# Reading a nanobody's interface with NIP7

The surface this nanobody covers lies near the N-terminus of its target, the eukaryotic 60S ribosome subunit biogenesis protein NIP7. There, helices and adjoining loops present a mixture of hydrophobic and charged side chains. Every structure and outcome below reflects a computational prediction, not a laboratory measurement.

Target sequence: MRPLTEDETKAVFEKLANYIGKNIVHLIDRDEDDQYCFRLHKDRVYYLPLPMLHLATSVARPNLISLGTCMGKFSKSGKFKLGVTALDWLAKYAKYKVWVKPTGELPFLYGNHVLKAHLGRITEDTPEHQGVVVFSMADVPLGFGATARSTIQTRDLDPAGIVVFHQADVGEYLRDEETMF

Starting nanobody: QVQLVESGGGLVQPGGSLRLSCVASGFTDSGSIRVVYGWFRQAPGKEREGLSRIYGIIPGLTSYSDSVKGRFTISRDNAKNTVYLQMNSLKPEDTAVYYCARSEELSRLEESYAYWGQGTQVTVSS

Computed backbone of the complex, before any changes:
């Protein structure tokens, strides 16, 4: 595992900030006894405790991908994409949130967009084209996406209108486990 | 030669204000997003304490220790290569030598700060 370059750091943190905004400081400005770091392994970015990195560097291990959290991966063109394995961190620090009604949970978990008919709640003053974490009405994180509409725009939206474009959901663990890691 | 030079320290009464400045000179990457500037202080007989950090990764991204949050404000002027610490509502326990430091790693750890100023004394007393 190696440190990120400046360009890689910018790409990762811009994507994270789309979901958690200034709360990103809680990922990098941690207590002395609870330090984490970002590392690249192949095309994937990991966020892991610093003591765990020291263990990984002491012995060559063929499957080190279980260390910490896989936040996502770089494409061949150098574009960073967040993966569903980042959801726990995104949900913990989410600035903008969308809650789906019970009837909207399964459609979202099968990769469909969030429709107005399925919208339960949305955070105040959420912009259009904004990264959001999608929750059940019981506050269980289901995945994440980007708004198709601002908060105000959702009030008069047709029931079939899209509120959130789907990007990732926890159902991916069942459909495509090998490609997520 | 690279260096950090603090100024603006001095004697002030409780409740008063001071603004510290840190001029960073000789660094070739004034706009690097991985650069972090921090303010630290060390009171007599105590360990050095991190107070505030300003990050290049996101414009305006800052953090504060609980001891100074709400009273101190870190800011940066990239055109002047200067980092500021505005200190308001000063208390006797703020008496210390204040240091500016620069890290080229995104880490809170004091050891990640490779460059340090010589410090400026702040004394808060009636």
């Amino acid at each position: 595992m190696r440190p990120l370059t400046e360009d890689e750091t910018k790409a990762v943190f811009e994507k994270l900030a789309n979901y958690i905004g200034k709360n990103i400081v809680h990922l990098i400005d941690r207590d002395e006894d609870d330090q984490y770091c970002f590392r690249l392994h192949k095309d994937r970015v990991y966020y892991l405790p610093l003591p765990m990195l020291h263990l990984a560097t002491s012995v060559a291990r063929p499957n080190l991908i279980s260390l910490g959290t896989c936040m996502g991966k770089f494409s061949k063109s150098g574009k960073f994409k967040l993966g569903v394995t980042a959801l726990d961190w995104l949900a913990k620090y989410a600035k903008y949130k969308v809650w789906v009604k019970p009837t909207g949970e399964l459609p979202f978990l099968y990769g469909n967009h969030v429709l107005k008919a399925h919208l339960g709640r949305i955070t105040e003053d959420t912009p259009e084209h904004q990264g959001v974490v999608v929750f059940s009405m019981a506050d269980v994180p289901l995945g994440f996406g980007a708004t198709a509409r601002s908060t105000i725009q959702t009030r008069d939206l047709d029931p079939a209108g899209i509120v959130v474009f789907h990007q990732a959901d926890v159902g991916e663990y069942l459909r495509d486990e090998e490609t997520m890691f | 030669q690279v260096q950090l030079v603090e100024s603006g320290g001095g004697l002030v009464q409780p409740g008063g204000s001071l603004r510290l400045s840190c001029v960073a000179s000789g660094f070739t990457d004034s706009g690097s997003i991985r650069v972090v500037y921090g303010w630290f202080r060390q009171a007599p007989g105590k360990e050095r304490e991190g107070l505030s950090r300003i990050y290049g990764i996101i414009p305006g991204l800052t953090s504060y220790s609980d001891s100074v949050k709400g009273r101190f404000t870190i800011s940066r002027d990239n055109a002047k290569n200067t980092v500021y610490l505005q200190m308001n509502s000063l208390k006797p326990e703020d008496t210390a030598v204040y240091y500016c430091a620069r890290s080229e790693e995104l880490s809170r750890l004091e050891e990640s700060y490779a460059y340090w100023g010589q410090g400026t004394q702040v004394t808060v007393s009636s």

Each round makes substitutions in the parent sequence, meaning the best design so far, and is judged against it. CDR1, CDR2 and CDR3 are the binder's three recognition loops.

## Round 1: Y55K

Problem: How would you describe the impact of Y55K on binding?

Solution: Negative, by prediction. An aromatic ring in CDR2 becomes a flexible, positively charged chain. Neither this variant nor the starting design can be placed reliably on NIP7, so contacts cannot explain the decline. The parent sequence stays.

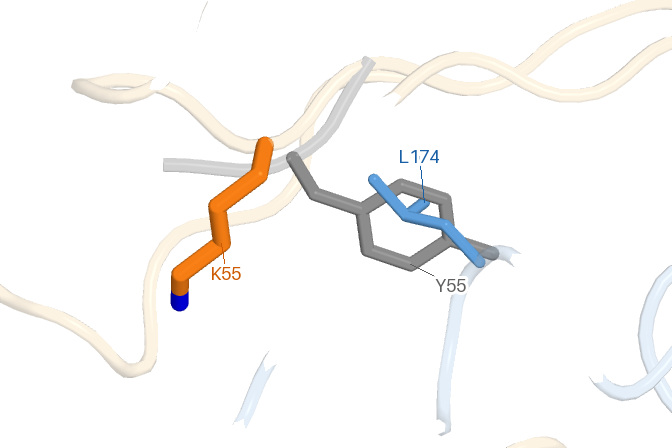
Y55K near target L174, with the old binder laid onto the new pose, the old side chain gray, the new one orange and the target's residues blue. These views use one predicted model apiece and draw its polar contacts as dashes; the text goes by what most predictions agree on, which may be fewer bonds.

## Round 2: L106Y + L109W

Problem: Does the L106Y + L109W variant enhance binding to the target?

Solution: No, it reduces predicted binding. Two CDR3 leucines become larger aromatics, and the binder still has no dependable placement. We cannot tell which substitution is responsible, and both leucines remain.

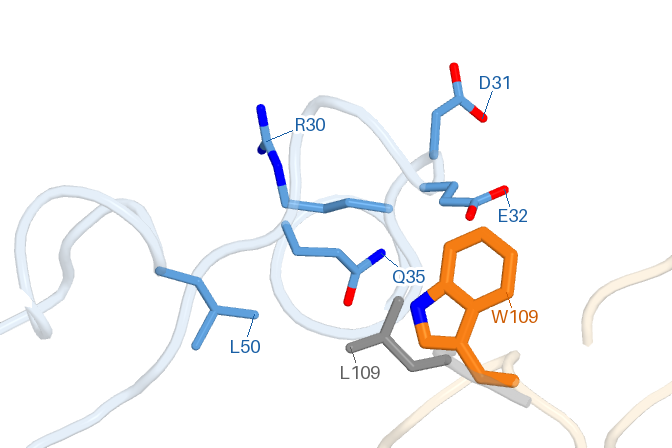
L109W with target R30, D31, E32, Q35 and L50.

## Round 3: I33P

Problem: Weaker or stronger: the binder with I33P?

Solution: Stronger, as modelled. A credible complex now appears, with P33 in CDR1 resting against target E6. Proline restricts the backbone, so it may hold the loop in a shape suited to this helix. I33P enters the parent sequence.

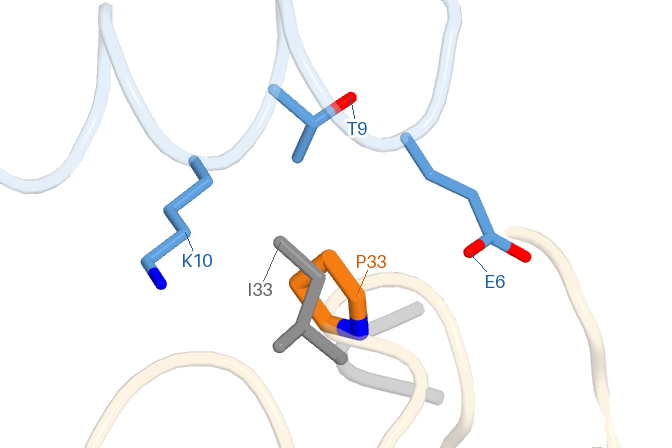
I33P with target E6, T9 and K10.

## Round 4: R34K

Problem: Would you expect R34K to loosen this binder's hold on the target?

Solution: No, the predicted hold tightens greatly. At this CDR1 position, arginine and lysine both hydrogen-bond to the backbone of target L4 and lie against target T9. Elsewhere, binder R108 loses a hydrogen bond to the backbone of target D29. These contacts do not explain the gain, though lysine's smaller charged tip may fit more easily. R34K is carried forward.

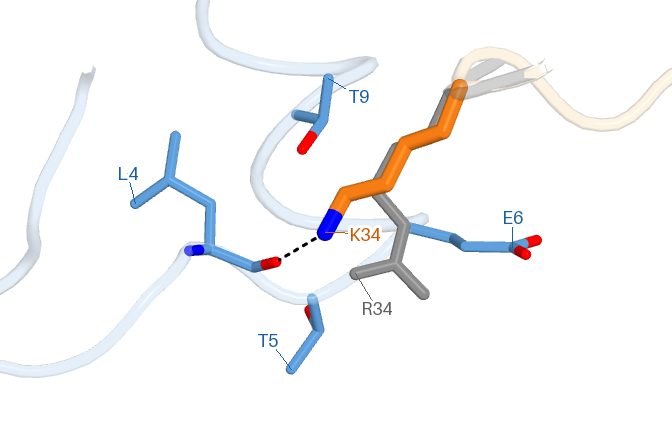
R34K with target L4, T5, E6 and T9.

## Round 5: L61D

Problem: What impact would you expect L61D to have on binding?

Solution: A strongly negative one, according to the prediction. L61 in CDR2 nestles against target K22, I24 and V25, whereas the variant has no reliable placement. Aspartate probably removes a hydrophobic contact while forcing a charge against nonpolar side chains. The binder keeps L61.

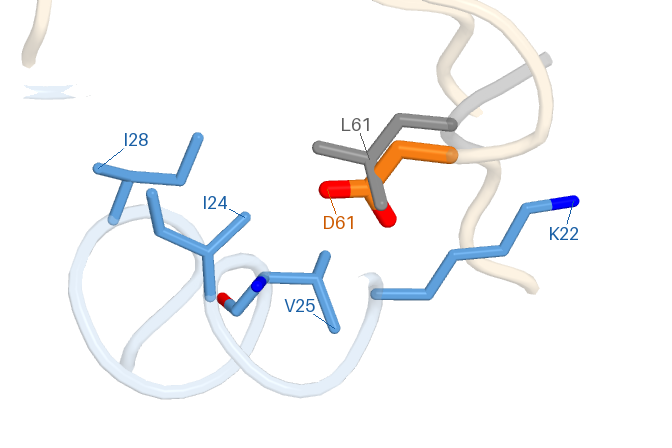
L61D laid onto the earlier design's pose, with target K22, I24, V25 and I28.

## Round 6: G60E

Problem: Does G60E enhance binding to NIP7?

Solution: No, it sharply reduces computed binding. G60 in CDR2 only grazes target K22. Glutamate might seem a natural partner for that lysine, yet the complex becomes uncertain. Perhaps the loop needs glycine's small size or backbone freedom. G60 stays.

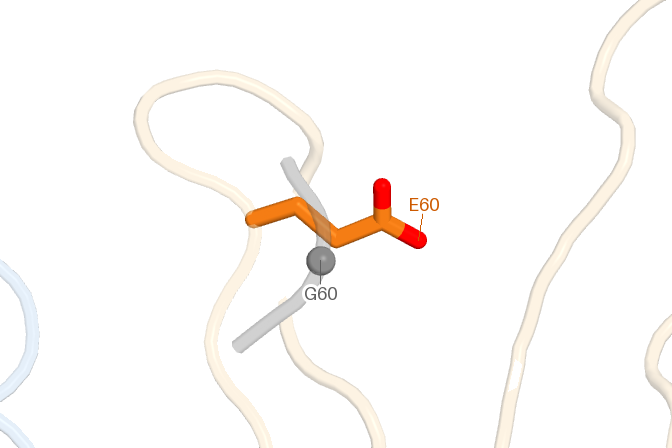
G60E, with no target residue close enough to be drawn.

## Round 7: K34V

Problem: Is the binder with K34V weaker or stronger?

Solution: Much weaker, in the prediction. Binder K34 reaches the backbone of target L4 and leans on target T9; with valine, no clear binding arrangement emerges. A short, nonpolar side chain cannot supply that hydrogen bond, which plausibly contributes to the loss. K34 is retained.

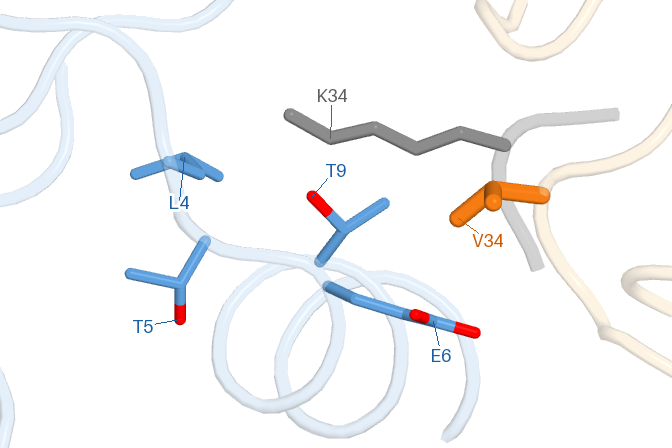
K34V with target L4, T5, E6 and T9.

## Round 8: R108M

Problem: Would you expect R108M to loosen the binder's hold?

Solution: Yes, the modelled hold loosens greatly. R108 in CDR3 lies along target D29 and R30, forms salt bridges with target D29 and D31, and hydrogen-bonds to the backbone of target R30. Methionine is long but lacks arginine's charge and hydrogen-bond donors, a likely reason the variant finds no convincing placement. R108 stays.

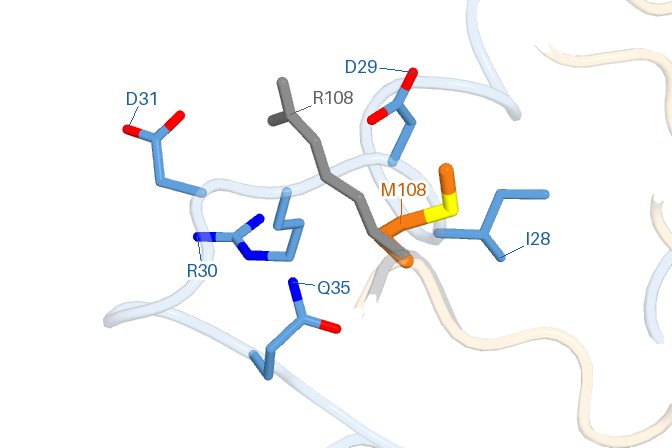
R108M with target I28, D29, R30, D31 and Q35.

## Round 9: I58L + S107T

Problem: How would you describe the impact of I58L + S107T?

Solution: Positive for predicted binding. In CDR2, I58 contacts only target I24, while L58 also reaches target A17 and K22. In CDR3, S107 brushes target Q35, and T107 brushes target I28 as well. Binder L106 now meets target I28, and binder R108 regains its hydrogen bond to the backbone of target D29.

Broader packing may explain the improvement, but neither substitution is tested alone. Both join the parent sequence.

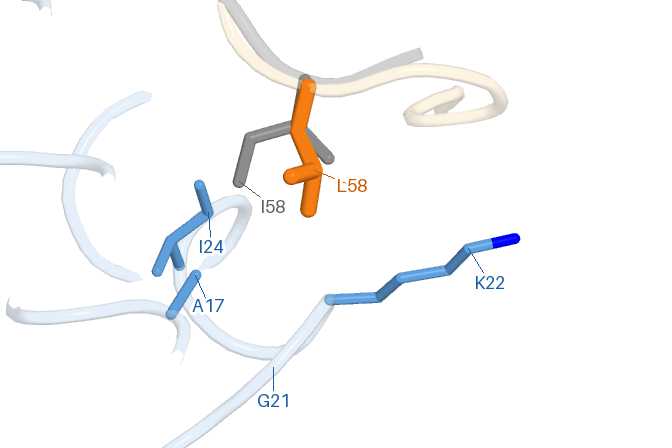
I58L with target A17, G21, K22 and I24.

## Round 10: P33Y

Problem: Does the P33Y variant enhance binding?

Solution: No, predicted binding falls steeply. Like proline, tyrosine sits against target E6 and K10, and it adds hydrogen bonds to both, the one to E6 through its backbone. The binder's own D29 also ceases to crowd the like-charged target E6. However, binder I57 loses contact with target T9.

The contacts alone hardly explain the result; proline's hold on loop shape may matter more than the added bonds. P33 stays.

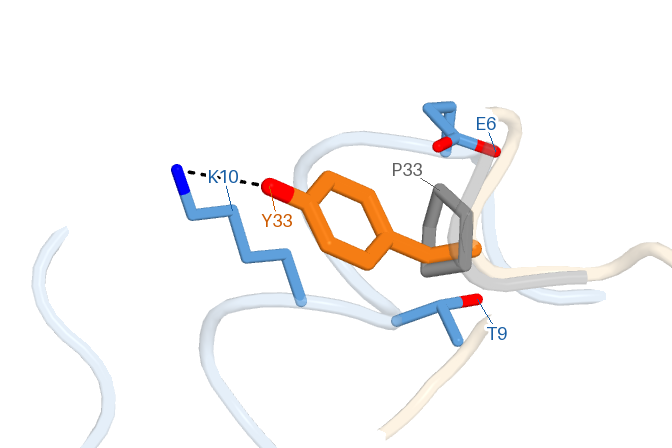
P33Y with target E6, T9 and K10.

## Round 11: Y55F + L109T

Problem: Weaker or stronger: the binder with Y55F + L109T?

Solution: Much weaker as computed, with no trustworthy placement. Binder Y55 contacts target V25, I28 and D29 and hydrogen-bonds to that aspartate, while binder L109 lies against target E32 and Q35. Phenylalanine lacks tyrosine's hydroxyl, and threonine offers less nonpolar surface than leucine. Either loss could matter, and neither substitution is kept.

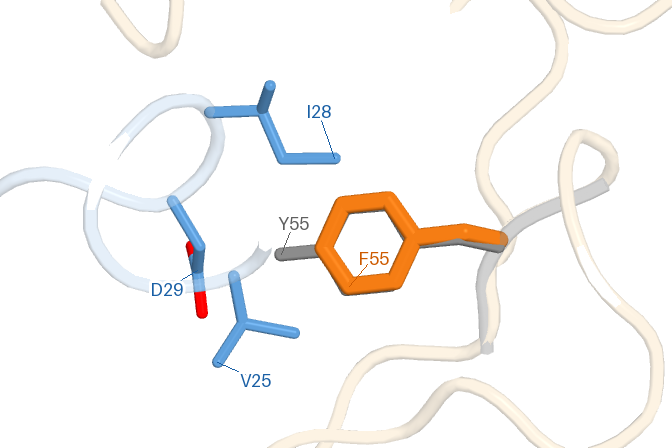
Y55F with target V25, I28 and D29.

## Round 12: L61F + T62D

Problem: Would you expect L61F + T62D to loosen the hold on NIP7?

Solution: Yes, the predicted hold is far looser, and the binder's position becomes uncertain. In the parent sequence, L61 fits against target K22, I24 and V25, and T62 skims target V25. The ring may be too bulky, or the new charge unwelcome beside this hydrophobic patch. The pair is dropped.

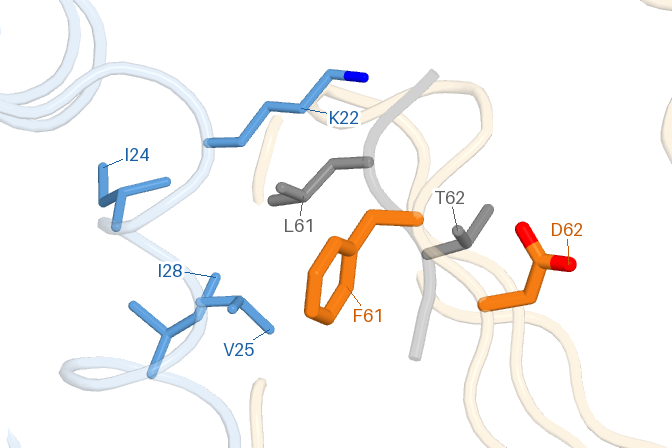
L61F + T62D with target K22, I24, V25 and I28.

## Round 13: S32H + K34I

Problem: What is the likely impact of S32H + K34I on binding?

Solution: Strongly negative, as modelled. Binder S32 hydrogen-bonds to target E6, while binder K34 bonds to the backbone of target L4 and touches target E6 and T9. The variant yields no well-defined complex. Isoleucine may share valine's shortcomings at position 34, but histidine could also contribute. The parent sequence is unchanged.

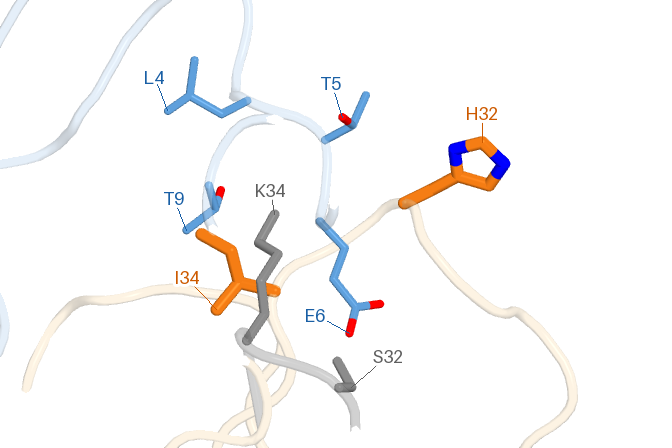
S32H + K34I with target L4, T5, E6 and T9.

## Round 14: K34T

Problem: Does K34T enhance binding to the target?

Solution: No, it reduces predicted binding. Threonine preserves the contact with target T9 but loses both the contact with target E6 and the hydrogen bond to target L4. Although polar, it is probably too short to replace lysine, which stays.

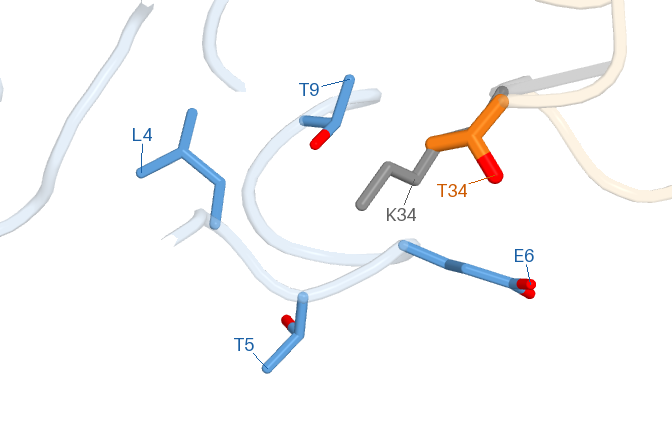
K34T with target L4, T5, E6 and T9.

## Round 15: G31R

Problem: Weaker or stronger: the binder with G31R?

Solution: Neither; computed binding is about the same. This CDR1 position makes no consistent target contact as either glycine or arginine, which may explain why so large a change is tolerated. The parent sequence keeps G31.

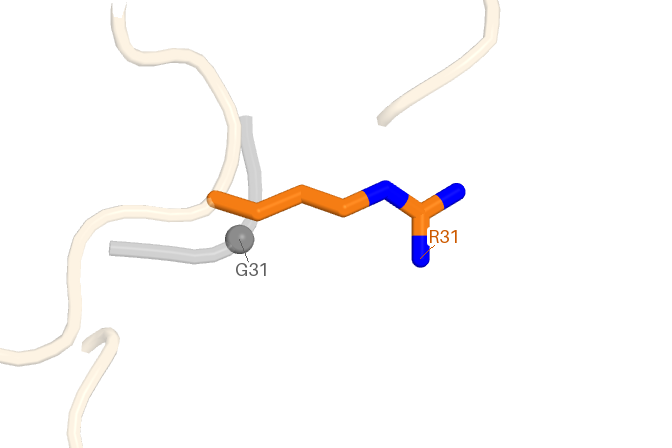
G31R, with no target residue near enough to be drawn.

## Round 16: P33D + G60Y

Problem: Would you expect P33D + G60Y to loosen the binder's hold?

Solution: Yes, the modelled hold weakens drastically, leaving no reliable placement. In the parent sequence, P33 rests on target E6 and K10, and G60 just reaches target K22. Aspartate removes proline's constraint and may repel target E6, while tyrosine may crowd CDR2. Their effects cannot be separated, and both are discarded.

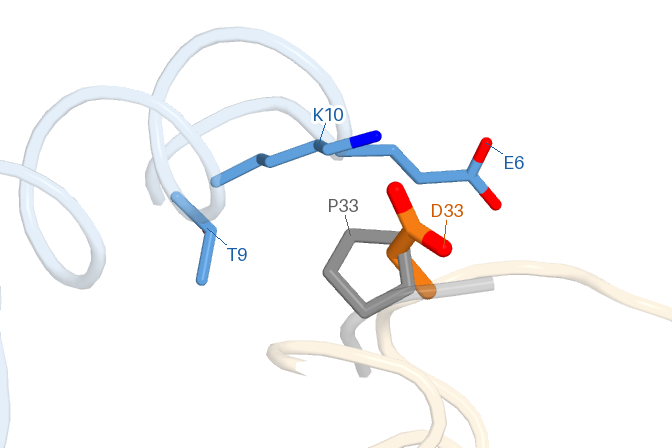
P33D with target E6, T9 and K10.

## Round 17: V35A + S112A

Problem: How would you describe the impact of V35A + S112A on binding?

Solution: Positive, by prediction. Neither position 35 in CDR1 nor position 112 in CDR3 contacts the target consistently, before or after. Elsewhere, binder R53 and S63 come to rest against target D29, while binder Y55 loses contact with target V25. The benefit may come indirectly from how the loops settle, and cannot be assigned to either alanine. Both are carried forward.

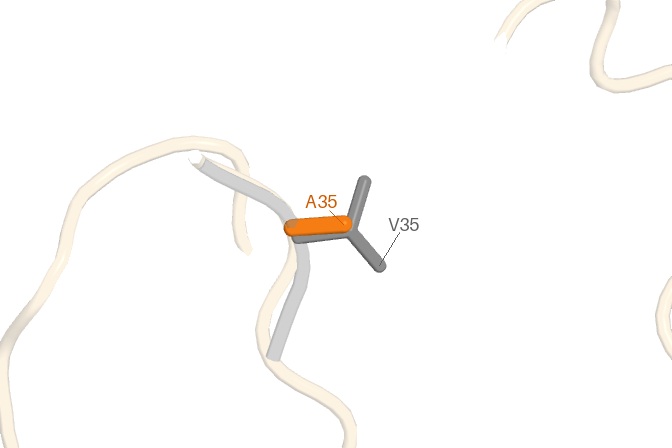
V35A, with no target residue close enough to be drawn.

## Round 18: S32R + G60N

Problem: Does the S32R + G60N variant enhance binding?

Solution: No, it greatly reduces predicted binding. Binder S32 hydrogen-bonds to target E6, whereas R32 merely grazes it despite their opposite charges. Binder N60, like glycine, only brushes target K22.

Binder P33 gains contact with target T9, and the backbone of binder K34 bonds to target E6, but binder R53 and I57 lose their packing against target D29 and T9, respectively. Either larger side chain might shift the loops. Neither is kept.

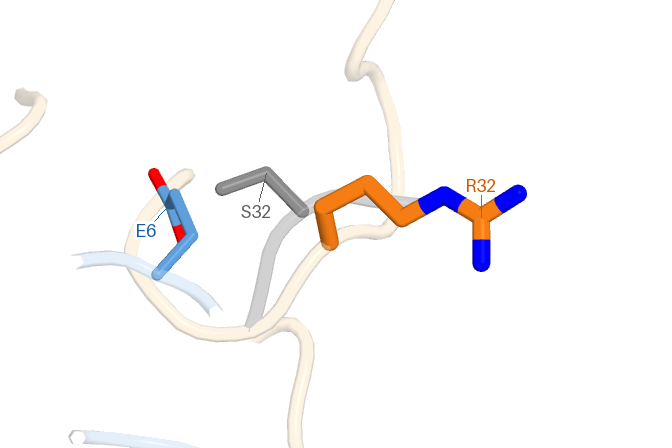
S32R with target E6.

## The resulting design

The best design carries I33P + R34K + V35A + I58L + S107T + S112A. It is predicted to bind far better than the starting nanobody, and its interface is modelled with confidence.

Final sequence: QVQLVESGGGLVQPGGSLRLSCVASGFTDSGSPKAVYGWFRQAPGKEREGLSRIYGILPGLTSYSDSVKGRFTISRDNAKNTVYLQMNSLKPEDTAVYYCARSEELTRLEEAYAYWGQGTQVTVSS

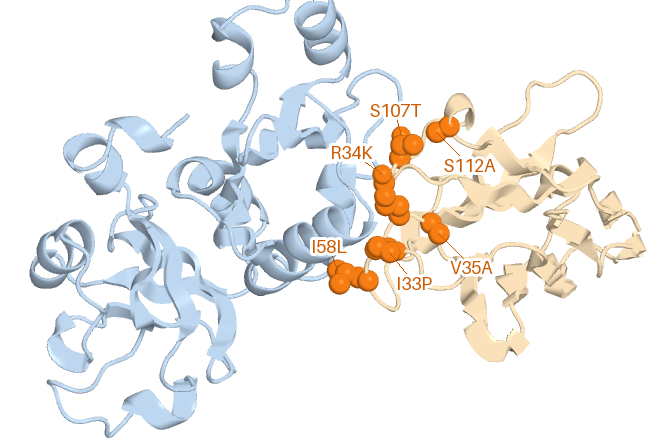
The whole final complex, with the target pale blue, the binder pale orange and the side chains that differ from the start as orange spheres.

## What NIP7 asks of a binder

Around target L4, E6, T9 and K10, the predictions favor a CDR1 with a small hydrogen-bonding residue at 32, proline at 33 and lysine at 34. Lysine reaches the target backbone and outperforms even arginine, which makes the same bond. The case for S32 is less direct, since it changes only alongside other positions.

Across target F13, A17, I24, V25 and I28, the favored design places aliphatic side chains: binder I57, L58, L61 and L106. Glycine is preferred at neighboring binder position 60, although it makes little contact.

At the acidic loop, the predictions favor positive charge and hydrogen-bond donors. Binder R108 forms salt bridges with target D29, D31 and E32. Target D29 also receives a salt bridge from binder R53 and hydrogen bonds from binder Y55 and framework S63. Nearby, binder T107 hydrogen-bonds to target Q35, and binder L109 covers target E32 and Q35.

On the binder, the predictions argue against short branched residues at 34, an acid at 61, removing the charge at 108, and replacing P33 or G60. Extra bulk brings no predicted gain in these rounds. The improvements come with a proline, conservative exchanges and smaller residues outside the direct contacts.